Client: Which surface of the target does this binder cover?

Consultant: A mostly helical patch with an adjoining loop, where hydrophobic side chains lie among charged, largely acidic ones. The target is an integration host factor-like helix-two turn-helix domain-containing protein from Zhihengliuella, possibly just one domain of it.

Client: Here is the target sequence: MVLKSLSDEDRAQARAKALRSRTRRAEIKESFRTGNISIGEVLDLAATDEAVGRLRVADLLEAVPGVGHVRAAALMERLGISANRRVRGLGRKQQAALKDHFS

And the starting binder, a nanobody numbered sequentially along its chain: DVQLQASGGGSVQAGGSLRLSCVASQNISGINVLGWYRQVPGSQRERVALIVYSVTVYAGSVEGRFTISRDNAKNSIYLQMNNLKPEDSAVYYCRAKQGKSYWGQGTQVTVSS

Co-folded model of the target and the binder:
Amino acid sequence: MVLKSLSDEDRAQARAKALRSRTRRAEIKESFRTGNISIGEVLDLAATDEAVGRLRVADLLEAVPGVGHVRAAALMERLGISANRRVRGLGRKQQAALKDHFS
Amino acid sequence: DVQLQASGGGSVQAGGSLRLSCVASQNISGINVLGWYRQVPGSQRERVALIVYSVTVYAGSVEGRFTISRDNAKNSIYLQMNNLKPEDSAVYYCRAKQGKSYWGQGTQVTVSS
């Protein structure tokens, strides 16, 4: 497969978008870590914002003080959430279970 | 503590517009979570719009019609409400979250058909 060459401007725009996306995910994780937004608010943001929707569930859970990799993985296993699941990929039942866990 | 003063409510016919304002008692530039909520008698307060840093989210019933914004220089949060419907009638409350939640006193919006 031969791909068309991207312009320097196209590549710069892609890098800027990637940075905005990473920054946005970090900001949402920080707001969740500090308790300034709820898990339900993260789920609502993820439904409409592409960057937030791509946030990995494991990364979100590991933002919680006292919840490291082991505890996050255990919770995800209990709720039937695969290790690489992104927030927007959560089913309705899984979202409800997360809301219940954090209530 | 942050004190919030909400205003801009009123009566309007369906299809009309209103702009709600919420002025904070202190500088809000460091507050990253701001929102507008509404409540009808007998129901729980529902989220209408939320700002988290630069990200906004809207209740599905108002998406495309309402816009939340902030003006840090004026210590203000706004809700522009377009194409209003009778079901939008409620008391609207602004909120700022910085550890604790701080709420405005509410401003009444009444939309007649």

How do they meet?

Consultant: All structures and binding effects here are computed predictions, not laboratory measurements. The binder's CDR2 lies against the target's Ile28, Ile37 and Leu45 and the polar residues around them. CDR1 and CDR3 reach the loop around target Asn36. Binder Arg47, in the framework, forms salt bridges with target Glu41 and Asp44, and Arg95, in CDR3, with Glu41. Each trial makes one swap in the current lead, initially this starting design.

Client: What happens with threonine in place of Val55? That CDR2 valine rests against the target's Arg24, Leu45 and Asp49.

Consultant: Predicted binding is sharply reduced, and no reliable pose emerges. Threonine has valine's shape but trades a methyl for a hydroxyl, which is probably costly to bury beside Leu45.

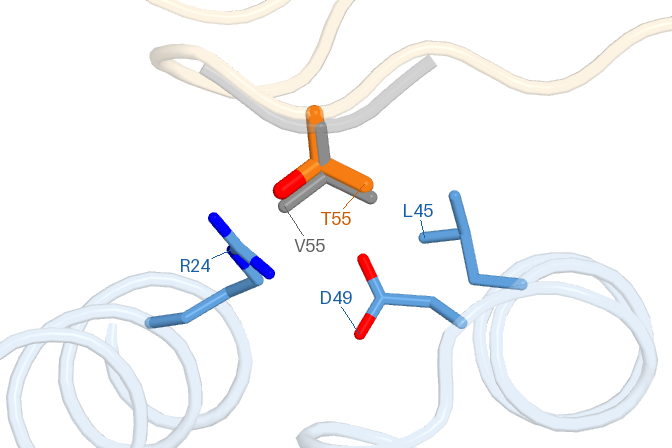
Threonine in place of binder Val55 near target Arg24, Leu45 and Asp49, with the old side chain gray, the new one orange and target residues blue. Here and below, any dashes link polar atoms that lie close in one sampled model; the description keeps to bonds found in a majority of the models.

Client: Tyr53, also in CDR2, lies against target Glu27. What about leucine in place of Tyr53?

Consultant: The modelled interface deteriorates badly, leaving the binder's placement uncertain. Leucine is hydrophobic, but may be a poor substitute for a broad, flat ring.

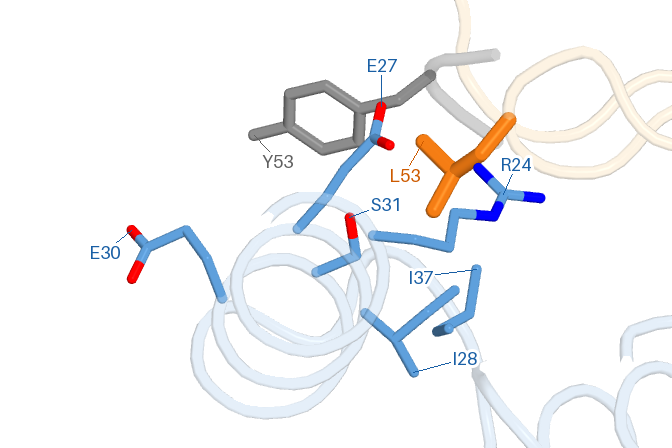
Leucine in place of binder Tyr53, with target Glu27, Ile28 and Ser31 among the residues shown.

Client: And aspartate in place of Tyr53, facing that same Glu27?

Consultant: It is far inferior by the score, again without a dependable pose. The ring is gone, and a negative charge beside a glutamate probably adds repulsion.

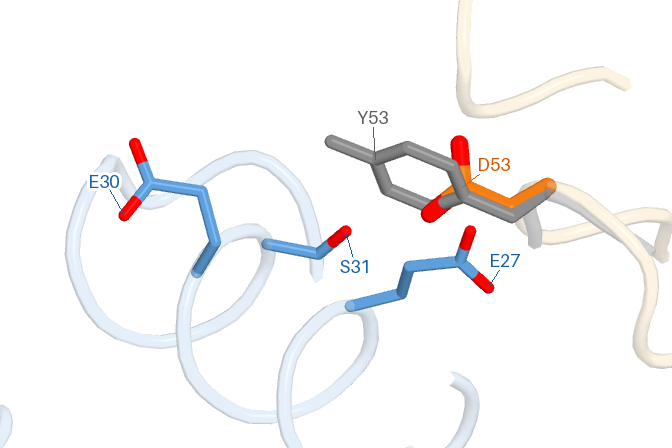
Aspartate in place of binder Tyr53, laid onto the earlier pose beside target Glu27, Glu30 and Ser31.

Client: Next door, Ser54 only grazes target Arg24 and Glu27. How does threonine in place of Ser54 fare?

Consultant: Predicted binding is improved, and this becomes the current lead. Thr54 merely brushes Arg24, so contacts don't explain the gain. Its branched side chain might steady the CDR2 turn.

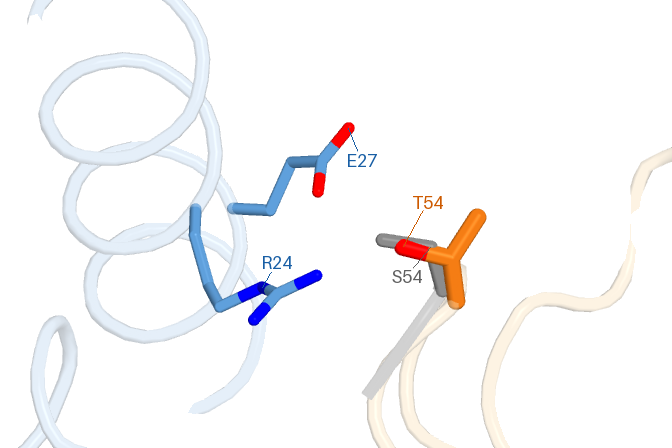
Threonine in place of binder Ser54, near target Arg24 and Glu27.

Client: With Thr54 kept, what does methionine in place of Tyr53 do at the Glu27 contact?

Consultant: It is much inferior by the score, and the binder finds no convincing position. A long, flexible chain apparently cannot stand in for the rigid ring.

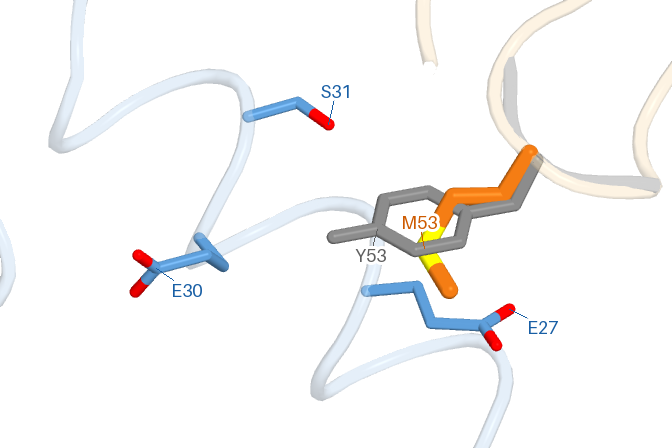
Methionine in place of binder Tyr53, overlaid on the earlier pose with target Glu27, Glu30 and Ser31.

Client: Val57, in CDR2, touches target Asp44 and Leu45. What about alanine in place of Val57?

Consultant: The modelled interface improves, so Ala57 joins Thr54 in the current lead. Alanine keeps both contacts. Binder Leu50 now reaches target Leu45, binder Val55 meets the target's Val52, and the backbone of binder Thr56 hydrogen-bonds to target Thr48. The smaller side chain seems to let CDR2 settle closer to the helix.

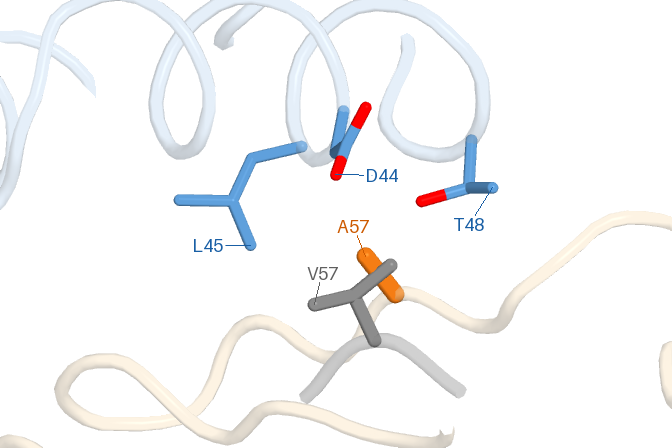
Alanine in place of binder Val57, beside target Asp44, Leu45 and Thr48.

Client: So Val55 now touches the target's Arg24, Leu45, Asp49 and Val52. What comes of phenylalanine in place of Val55?

Consultant: A large reduction in predicted binding, with no trustworthy pose. The ring is probably too bulky. Taken with the threonine result, this suggests a spot that needs something both small and nonpolar.

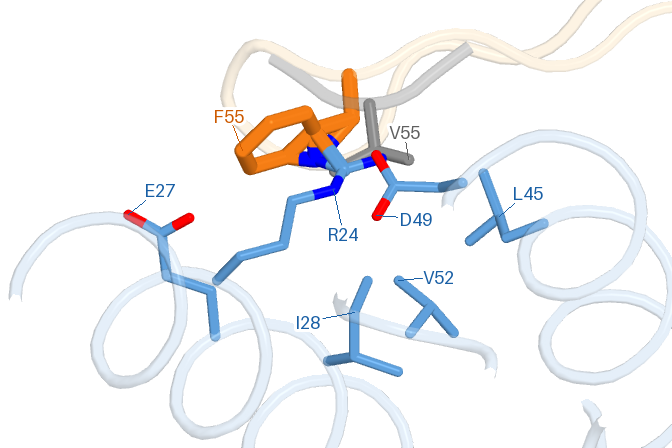
Phenylalanine in place of binder Val55, among target residues including Arg24, Leu45, Asp49 and Val52.

Client: How about isoleucine in place of Tyr53, against target Glu27?

Consultant: By the score it is far inferior. Isoleucine does still lie against Glu27, so simply touching that residue appears insufficient.

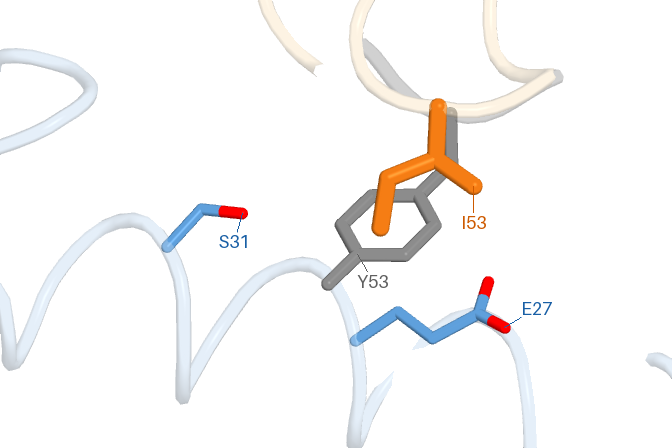
Isoleucine in place of binder Tyr53, near target Glu27 and Ser31.

Client: And glycine in place of Tyr53, removing the side chain that meets Glu27?

Consultant: The modelled interface deteriorates greatly. Glycine hardly reaches Glu27. Binder Asn32 gains a hydrogen bond to target Ser31, and Thr54 bonds to Glu27, but the Thr56 bond to target Thr48 and the Ala57 contact with target Asp44 disappear. The new bonds apparently cannot repay those losses and the missing ring.

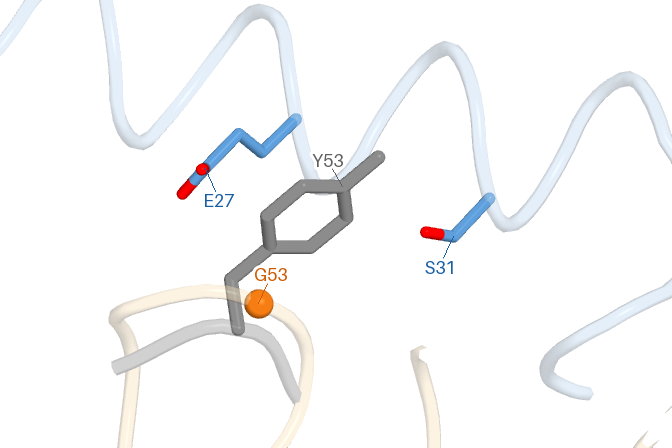
Glycine in place of binder Tyr53, with target Glu27 and Ser31.

Client: What does arginine in place of Tyr53 do against that acidic Glu27?

Consultant: Predicted binding is heavily reduced. Arginine keeps the contact and forms a salt bridge with Glu27, while binder Val55 reaches target Ile28 and binder Lys97 bonds to the backbone of target Asn36. The contacts don't account for the drop, though an exposed salt bridge often contributes little because water competes for both charges.

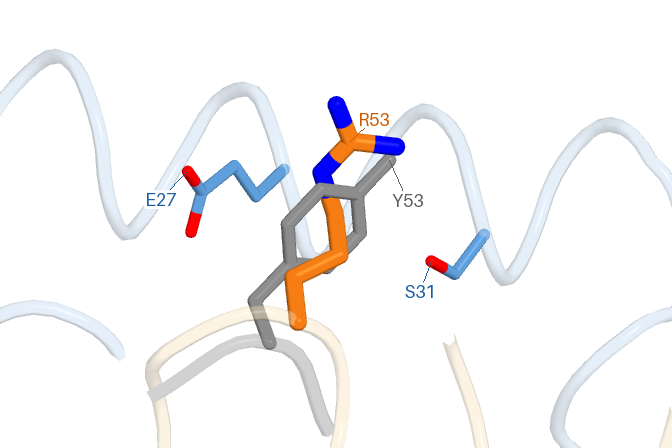
Arginine in place of binder Tyr53, beside target Glu27 and Ser31.

Client: The binder's own Val52, in CDR2, nestles against target Ile28, Ile37 and Leu45. What about isoleucine in place of Val52?

Consultant: The result is far inferior by the score, and its pose is unresolved. Isoleucine adds only one carbon, which suggests that this hydrophobic cluster has no room to spare.

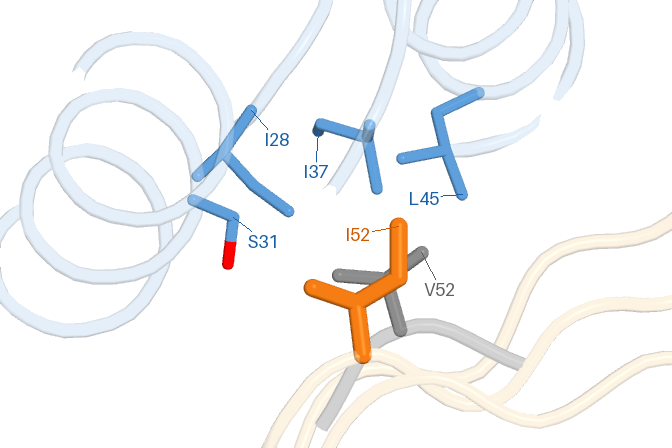
Isoleucine in place of binder Val52, with target Ile28, Ser31, Ile37 and Leu45.

Client: And tryptophan in place of Tyr53, at the Glu27 contact?

Consultant: Predicted binding is essentially unchanged, and the current lead keeps tyrosine. Tryptophan lies against Glu27 and adds a hydrogen bond to target Ser31. As every nonaromatic replacement does far worse, the likely requirement is a flat aromatic face, perhaps with a polar group on it.

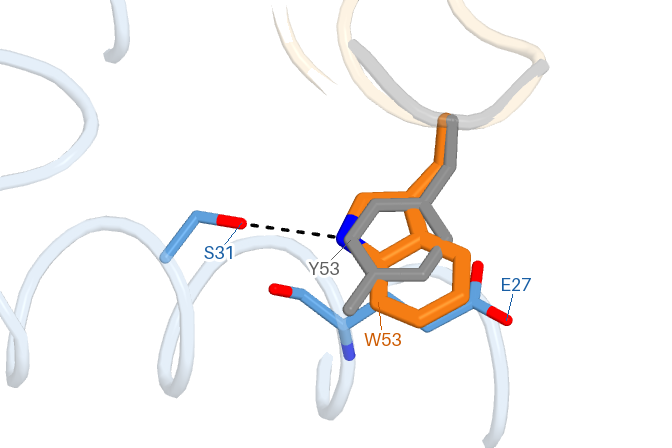
Tryptophan in place of binder Tyr53, near target Glu27 and Ser31.

Client: In CDR3, the backbone of Gly99 hydrogen-bonds to target Asn36. What happens with aspartate in place of Gly99?

Consultant: The modelled interface deteriorates, though less drastically than in the earlier setbacks. Asp99 makes no lasting contact with the target, even as binder Tyr37 gains a hydrogen bond to target Glu41. Losing the Asn36 bond is the probable cost.

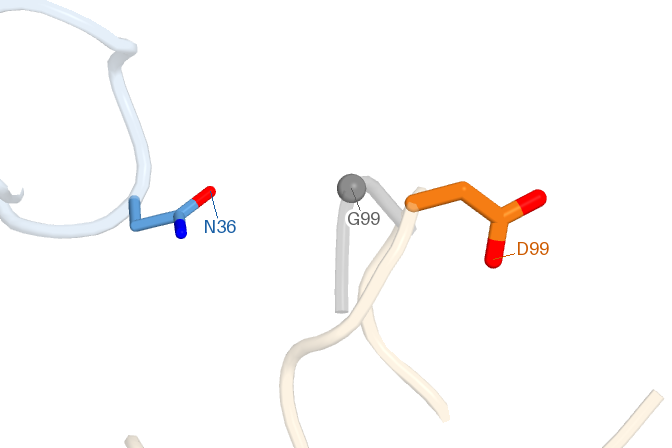
Aspartate in place of binder Gly99, near target Asn36.

Client: Its neighbor Gln98 only skims target Asn36. What about histidine in place of Gln98?

Consultant: The two are about level by the score, so glutamine stays. Histidine makes the same glancing contact, suggesting that this side chain contributes little.

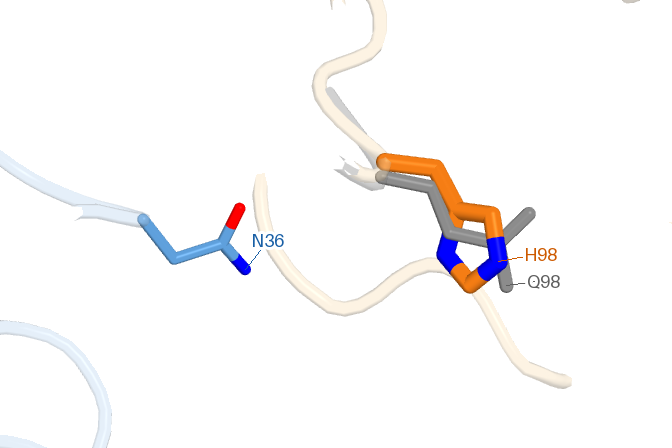
Histidine in place of binder Gln98, beside target Asn36.

Client: Leu50, in CDR2, leans on target Glu41 and Leu45. How does valine in place of Leu50 do?

Consultant: Predicted binding is greatly reduced, and no credible pose remains. Valine is shorter and probably cannot span the gap to those residues.

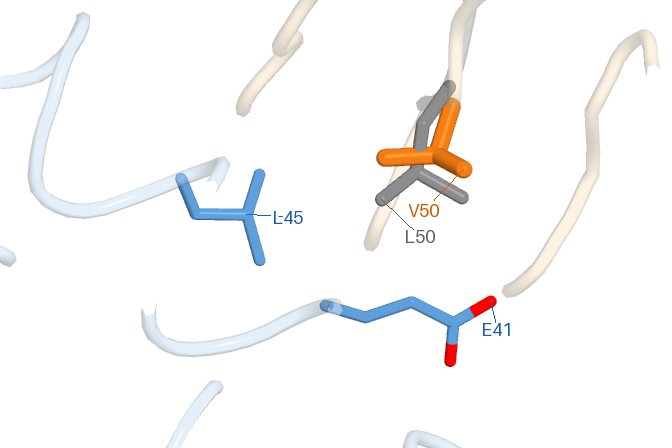
Valine in place of binder Leu50, with target Glu41 and Leu45.

Client: What of serine in place of Gly99, whose backbone bonds to target Asn36?

Consultant: Predicted binding is about unchanged, and the swap is not adopted. Serine preserves that bond, so a small neutral side chain seems to fit. The bond from binder Tyr37 to target Glu41 appears here too, making the Asn36 bond the likelier difference between serine and aspartate.

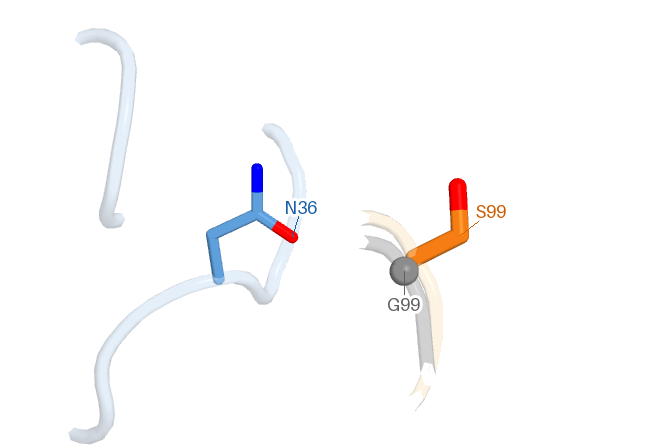
Serine in place of binder Gly99, near target Asn36.

Client: Ala57 sits against target Asp44 and Leu45. What does phenylalanine in place of Ala57 do?

Consultant: The modelled interface deteriorates severely, and the pose shifts. The ring touches the target's Arg24, Ile28, Leu45, Asp49 and Val52. Binder Arg47 picks up target Leu45, Tyr53 picks up target Glu30, and Thr54 bonds to target Glu27. But Arg47 and Leu50 both lose target Glu41, salt bridge included. The ring seems to make room by displacing the binder, so its extra contacts bring no net benefit.

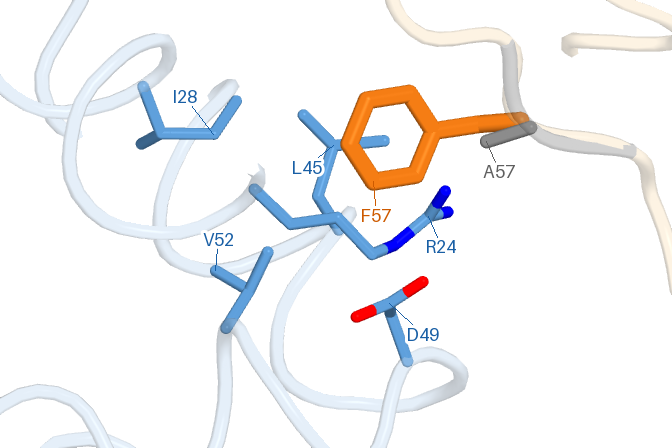
Phenylalanine in place of binder Ala57, with the old binder laid onto the new pose near target Arg24, Ile28, Leu45, Asp49 and Val52.

Client: And arginine in place of Leu50, next to target Glu41 and Leu45?

Consultant: That is far inferior by the score, with no well-defined pose. Despite the nearby acids, a long charged chain probably disrupts the fit against Leu45. With valine also faring badly, leucine's size and nonpolar character both seem to matter.

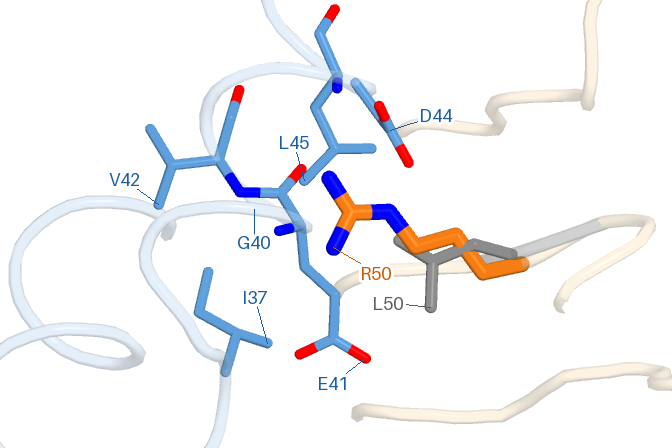
Arginine in place of binder Leu50, laid onto the earlier pose near target residues including Glu41, Asp44 and Leu45.

Client: Ser101, in CDR3, has no consistent contact with the target. What about alanine in place of Ser101?

Consultant: It is superior by the score and becomes the current lead. Alanine makes no consistent contact either, and binder Lys97 loses its hydrogen bond to the backbone of target Gly35. The contacts don't explain the gain; an effect on the shape of CDR3 is only a guess.

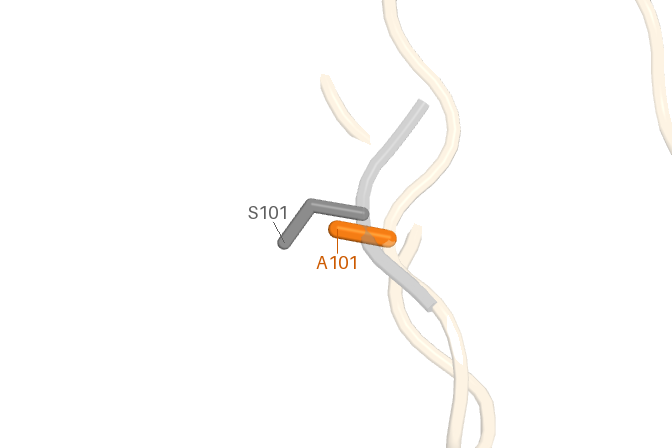
Alanine in place of binder Ser101, with no target residue close enough to be drawn.

Client: Which design comes out best overall?

Consultant: The one carrying Thr54, Ala57 and Ala101. Its predicted binding is greatly improved over the start, and its interface is modelled with confidence. Its sequence is: DVQLQASGGGSVQAGGSLRLSCVASQNISGINVLGWYRQVPGSQRERVALIVYTVTAYAGSVEGRFTISRDNAKNSIYLQMNNLKPEDSAVYYCRAKQGKAYWGQGTQVTVSS

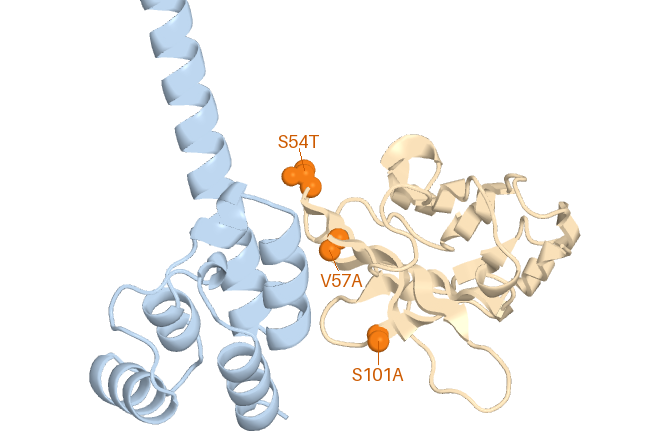
The whole final complex, with the target pale blue, the binder pale orange and the side chains that differ from the start as orange spheres.

Client: So what does this target want from a binder?

Consultant: The predictions favor a closely fitted CDR2 over the target's Ile28, Ile37 and Leu45. On the binder, that means leucine at 50, valine at 52 and 55, and a small alanine at 57, accompanied by the Thr56 backbone bond to target Thr48. Position 53 needs an aromatic ring, tyrosine or tryptophan, against target Glu27. Threonine at 54 and alanine at 101 are favored for reasons the contacts leave open.

Around that core, binder Arg47 pairs with target Glu41 and Asp44, Val33 covers target Asn36 and Ile37, and Lys97 rests on Asn36, although no trial tests those binder positions. Glycine or serine at 99 preserves the backbone bond to Asn36.

The predictions argue against extra bulk at binder positions 52, 55 and 57, a hydroxyl at 55, a shorter or charged side chain at 50, a nonaromatic residue at 53, and aspartate at 99. Even beside acidic target residues, they favor a good fit over an added positive charge.